Designing a nanobody against a Rhodococcus DUF4440 protein

The target, a DUF4440 domain-containing protein from Rhodococcus: MTTPHELRPILDELMEFEPLFHRTRVAMSRDEFDAVVDPEFREIGASGARYTRDYVQSVVERRRLRGEVNDAAELGWRVDRPALSRIAPDTYLVTYRLAQAHRVTERSSIWRFTENRWSVLFHQGTVVESGLEA

The starting nanobody: ELQLVESGGGLVQAGGSLTVSCAASGDISRFFRVGWSRQAPGKERELVAEIRGGGLIKYADTVKGRFTISRDNAKNTLYLQMNSLKPEDTAMYYCAAIRGRLFGTDEHWGQGTQVTVSG

The site combines the target's helical residues I10, E13, F17, E32 and V36, strand residues R86, Y92, F113 and W118, and loop residues T24, M28 and N116. All structures and effects on binding described here come from computer prediction, not from experiments. Numbering is sequential along each chain, without an antibody scheme. Each step swaps nanobody residues in the working design, the best one so far.

What does F103Y do in CDR3, where the phenylalanine rests against the target's T24, M28, E32 and V36? Computed binding goes down sharply, and the starting design stays. The variant cannot be placed reliably, perhaps because the added hydroxyl is costly to bury beside methionine and valine.

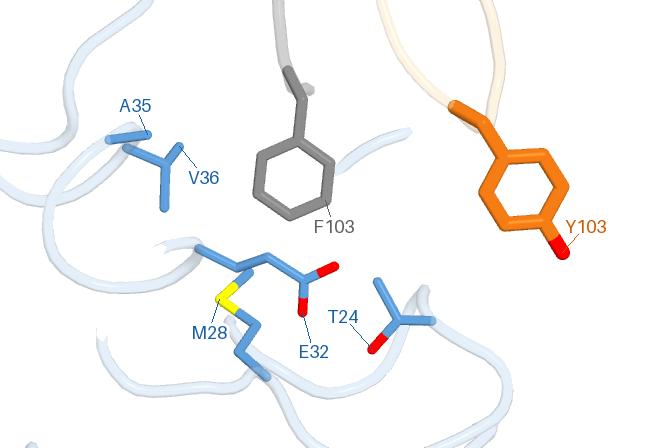
F103Y overlaid on the earlier pose, with the old side chain gray, the new one orange and target residues T24, M28, E32 and V36 blue. The close-ups each come from a single predicted structure, whose polar contacts are dashed; some don't hold up in repeat predictions, and the text doesn't count them.

How does L102V fare next door, where leucine touches the target's F17 and M28? It ranks far lower and is dropped. No dependable pose emerges. Valine is shorter and branches nearer the backbone, so it may not reach these hydrophobic partners.

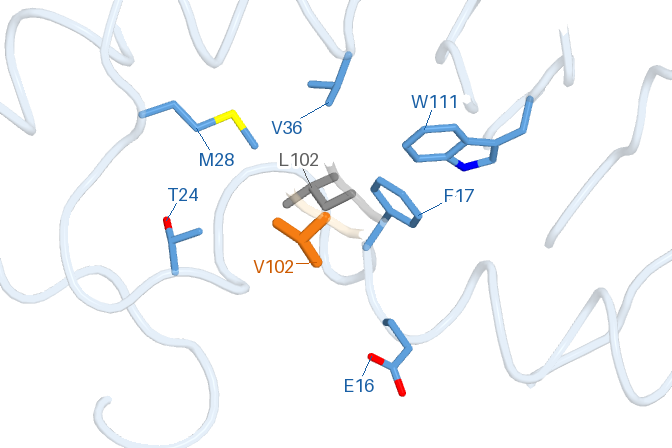
L102V near target residues F17, M28 and V36.

What comes of K58Q+R99K+G104N+E107H? Beforehand, K58 has no lasting contact, R99 grazes target E13, G104 grazes target N116, and E107 hydrogen-bonds to that asparagine. The modelled interaction gets much weaker, so none is kept. K99 gains a salt bridge to target E16, but H107 loses the hydrogen bond. That loss may contribute, though the swaps cannot be judged separately.

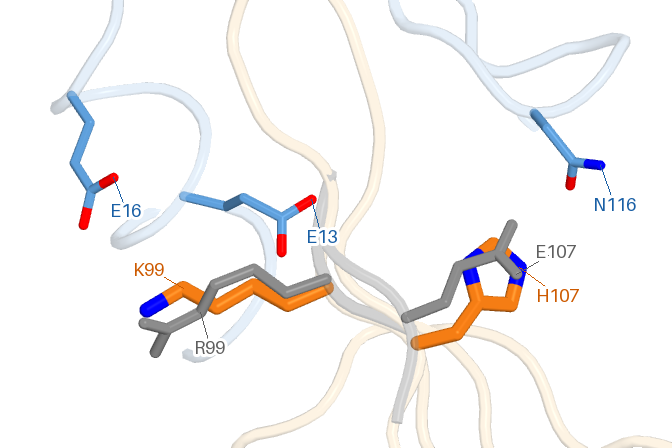
R99K+E107H with target residues E13, E16 and N116.

What happens with R101Y, which replaces an arginine paired with target E16? The variant is predicted to bind far worse and is set aside. Its placement is uncertain, but a rigid, neutral ring may suit this acidic neighbourhood less than a flexible, positive side chain.

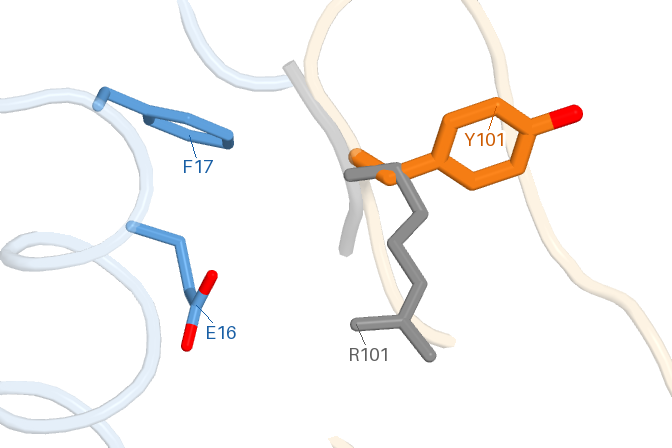
R101Y beside target residues E16 and F17.

Where does R33S+F103W lead? R33, in CDR1, lies against target F113 and hydrogen-bonds to target N116, while F103 occupies the patch around target M28. The pair ranks lower and is not kept. S33 makes no steady contact, and W103 holds on to M28 alone. Nanobody R30 gains a salt bridge to target D12, but R101 and T105 lose their contacts with target E16 and F113, respectively. The larger ring may displace CDR3, though losing the arginine could also matter.

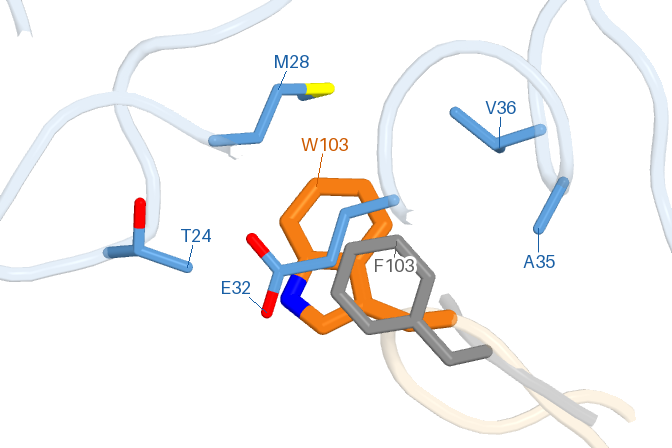
F103W among target residues T24, M28, E32 and V36.

What about R33D, reversing the charge next to the target's F113 and N116? Computed binding goes far down, leaving the starting design in place. There is no trustworthy pose to inspect. Plausibly, a short, negative aspartate sits poorly against an aromatic ring and cannot reach the asparagine.

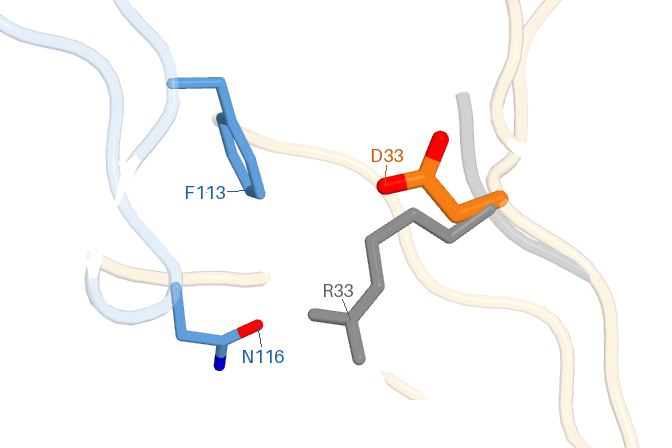
R33D overlaid on the earlier pose, with target residues F113 and N116.

How does F32S+L56D+G100H+R101K compare? F32 covers the target's I10, Y92, F113 and W118, and L56, in CDR2, leans on target R86. G100 bonds through its backbone to target E13, and R101 pairs with target E16. The combination is predicted to bind better and becomes the working design.

S32 now touches target P9 and hydrogen-bonds to target E13, while D56 forms a salt bridge with R86. H100 keeps the backbone bond, fits against the target's E13, F113, N116 and W118, and bonds to the N116 backbone. Nanobody G54 also gains a backbone-to-backbone hydrogen bond with target E6. In exchange, K101 only brushes target F17, R52 loses its salt bridge to target D90, and T105 leaves target F113 and N116. The new bonds and histidine packing may outweigh these losses, but no single swap can take the credit.

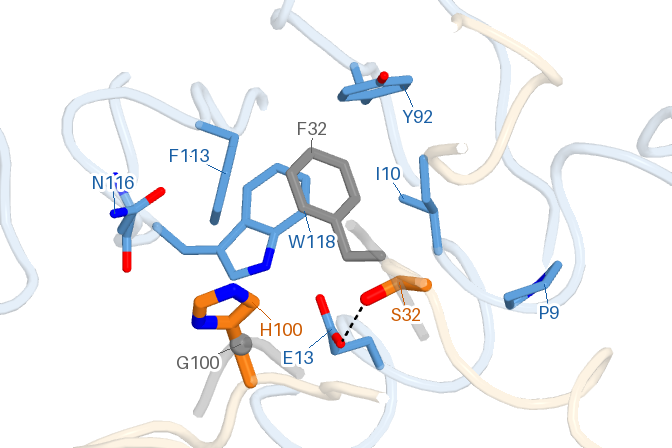
G100H+F32S with target residues P9, I10, E13, F113, N116 and W118.

What does R52W change in CDR2, where the arginine now only skims target N116? The modelled interaction gets stronger, and the swap is carried forward. Tryptophan settles against the target's I10, Y92, F113 and W118 and hydrogen-bonds to Y92. It probably helps by covering the hydrophobic patch that nanobody F32 once occupied.

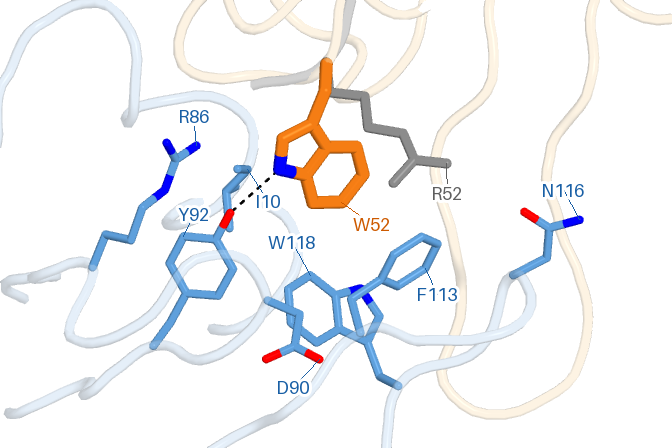
R52W with target residues I10, Y92, F113 and W118.

What follows from S32M+G54H+D56W+L102M? The first three positions make polar links to the target's E13, E6 and R86, respectively, and L102 contacts its F17, M28 and V36. The variant ranks far lower and is discarded. No clear pose is found. Putting bulkier residues at three polar contacts may be too disruptive, and methionine may fit differently from leucine.

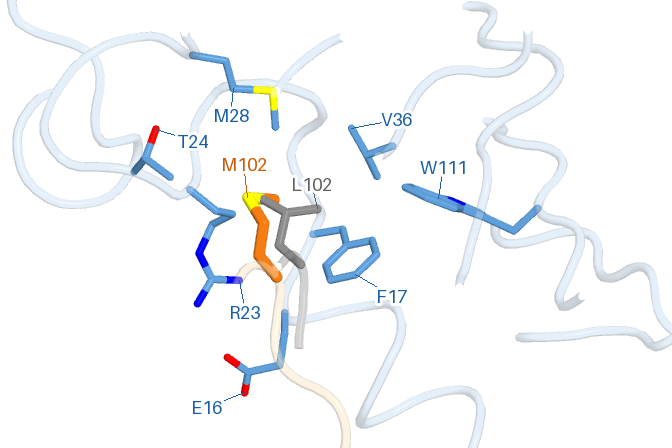
L102M near target residues F17, M28 and V36.

How does R30I+F31S play out in CDR1, where both original residues only graze target P9? It is predicted to bind much worse, so the working design stands. Both replacements still graze P9, and I30 also brushes target D12. These contacts do not explain the drop.

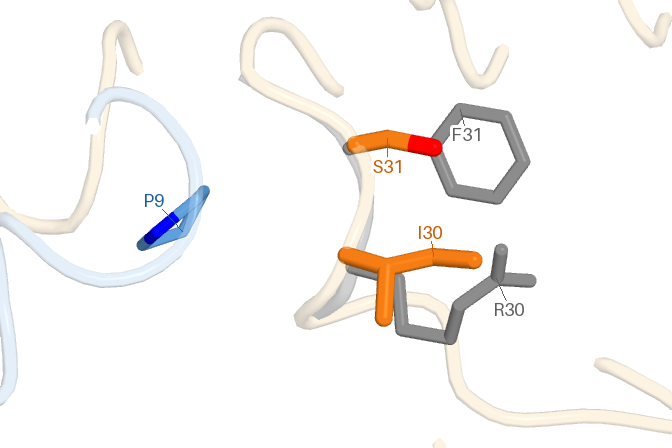
R30I+F31S beside target residue P9.

What is the effect of S32F+R33K+W52R+H100G? S32 and R33 hydrogen-bond to target E13 and N116, respectively, W52 covers the aromatic patch, and H100 lies against target E13, F113 and N116. Computed binding stays about level, and the working design is retained.

The pose shifts, with F32 reclaiming the patch and R52 pairing with target D90 again. K33 contacts target F113 and N116, G100 keeps the backbone bond to target E13, and G53 gains one to target Y92. It appears that a ring from either position 32 or position 52 can serve the same patch.

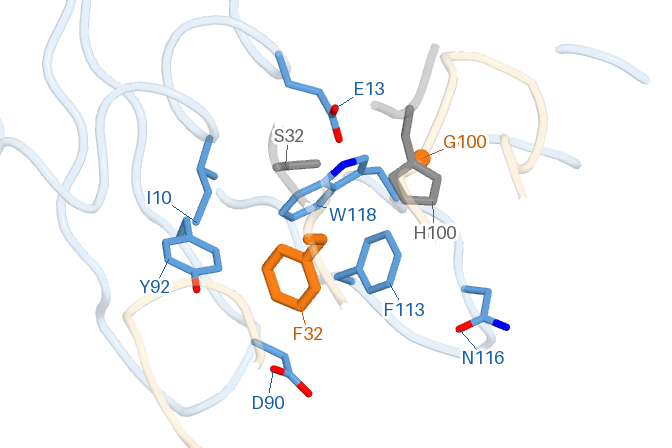
H100G+S32F with target residues I10, E13, Y92, F113 and W118.

What about W52R+I57T+H100F+L102I? W52 sits on the aromatic patch, I57 has no stable contact, H100 adjoins target E13, F113 and N116, and L102 meets target F17, M28 and V36. The modelled interaction gets far weaker, and the set is dropped. R52 and T57 find no steady partner, F100 keeps the histidine's contacts, and I102 loses V36. Uncovering the patch while loosening the leucine's packing is a likely cause.

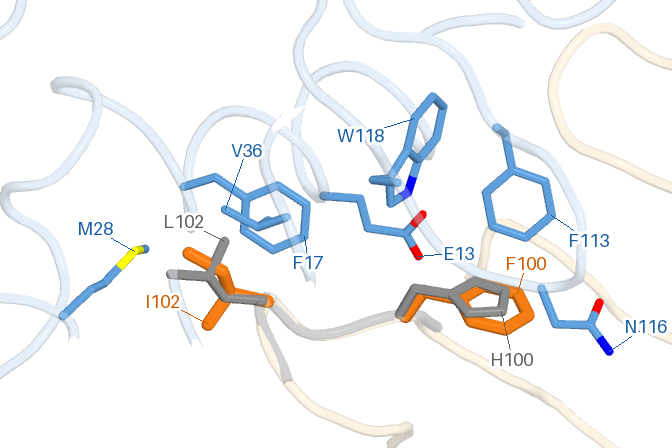
H100F+L102I with target residues E13, F17, M28, V36 and F113.

Where does R33P+W52Y+G53Y+F103Y land? R33 bonds to target N116, W52 covers the aromatic patch, G53 skims target E6, P9 and I10, and F103 meets target M28, E32 and V36. It ranks much lower and is not adopted. Its pose is unresolved. F103Y is already damaging alone in the starting design and may be enough here, though the other swaps could add strain or crowding.

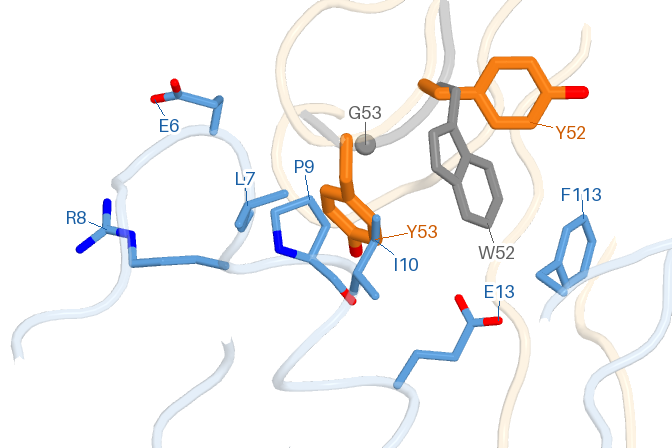
W52Y+G53Y overlaid on the earlier pose, with target residues E6, P9, I10 and F113.

What does R33K+G53A do to that hydrogen bond with target N116 and the glycine's light contact with the target helix? Computed binding goes up, and both swaps enter the working design. K33 preserves the bond and A53 nestles against target P9 and I10, although W52 stops packing against target Y92. The added methyl may fill a small gap, but its effect is not separated from the lysine's.

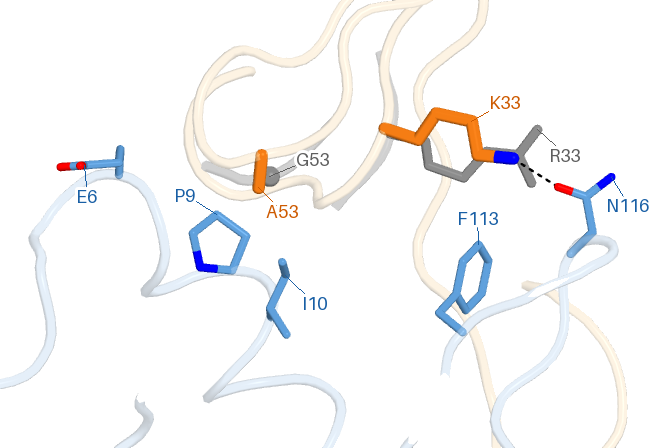
G53A+R33K with target residues P9, I10, F113 and N116.

How does F31Y+H100Q turn out? F31 brushes target P9, while H100 bonds to target E13 through both backbone and side chain and rests on target F113. The pair is predicted to bind worse and is left behind. Y31 still brushes P9, and Q100 adds target W118 but loses the side-chain bond. A53 also slips off target P9, and L102 and F103 off target V36, suggesting a looser fit overall.

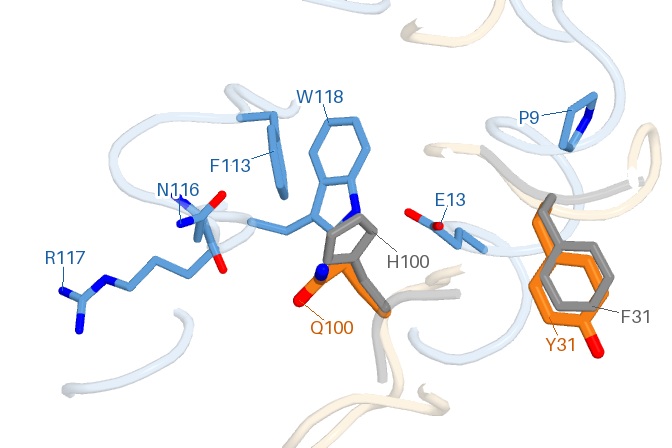
H100Q+F31Y with target residues P9, E13, F113 and W118.

What results from D56Y+R99S+K101Y+F103Y? D56 pairs with target R86, R99 lies along target E13, K101 grazes target F17, and F103 occupies the patch around target M28. The modelled interaction gets much weaker, so the working design holds. No reliable pose remains. Tyrosines at 101 and 103 each fare badly alone in earlier steps, making both likely contributors.

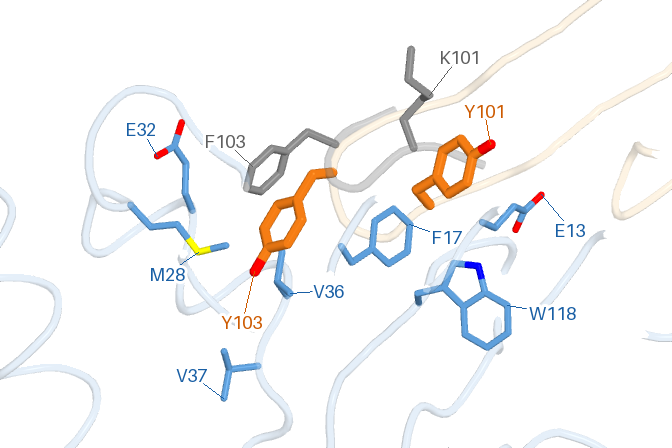
F103Y+K101Y overlaid on the earlier pose, with target residues F17, M28, E32 and V36.

The best design overall carries F32S+R33K+R52W+G53A+L56D+G100H+R101K. It is predicted to bind far better than the start, with a confidently modelled interface.

Its sequence: ELQLVESGGGLVQAGGSLTVSCAASGDISRFSKVGWSRQAPGKERELVAEIWAGGDIKYADTVKGRFTISRDNAKNTLYLQMNSLKPEDTAMYYCAAIRHKLFGTDEHWGQGTQVTVSG

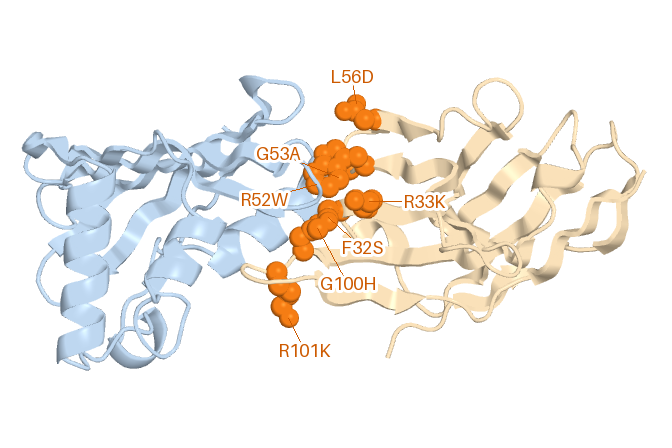
The final complex, with the target pale blue, the nanobody pale orange and side chains that differ from the start as orange spheres.

What does this target want from a binder? The predictions favor covering two hydrophobic patches. The target's F17, M28 and V36 suit nanobody L102 and F103. Its I10, Y92, F113 and W118 suit an aromatic ring, either W52 or, in a shifted pose, F32.

Around these, the favored design sets S32 and H100 against target E13, K33 against target N116 and an acidic D56 against target R86. Small residues at 53 and 54 lie close to the target helix. The predictions argue against tyrosine at 101 or 103, valine at 102 and aspartate at 33. They also counsel care with nanobody R30 and F31, whose joint replacement is costly despite their faint contacts.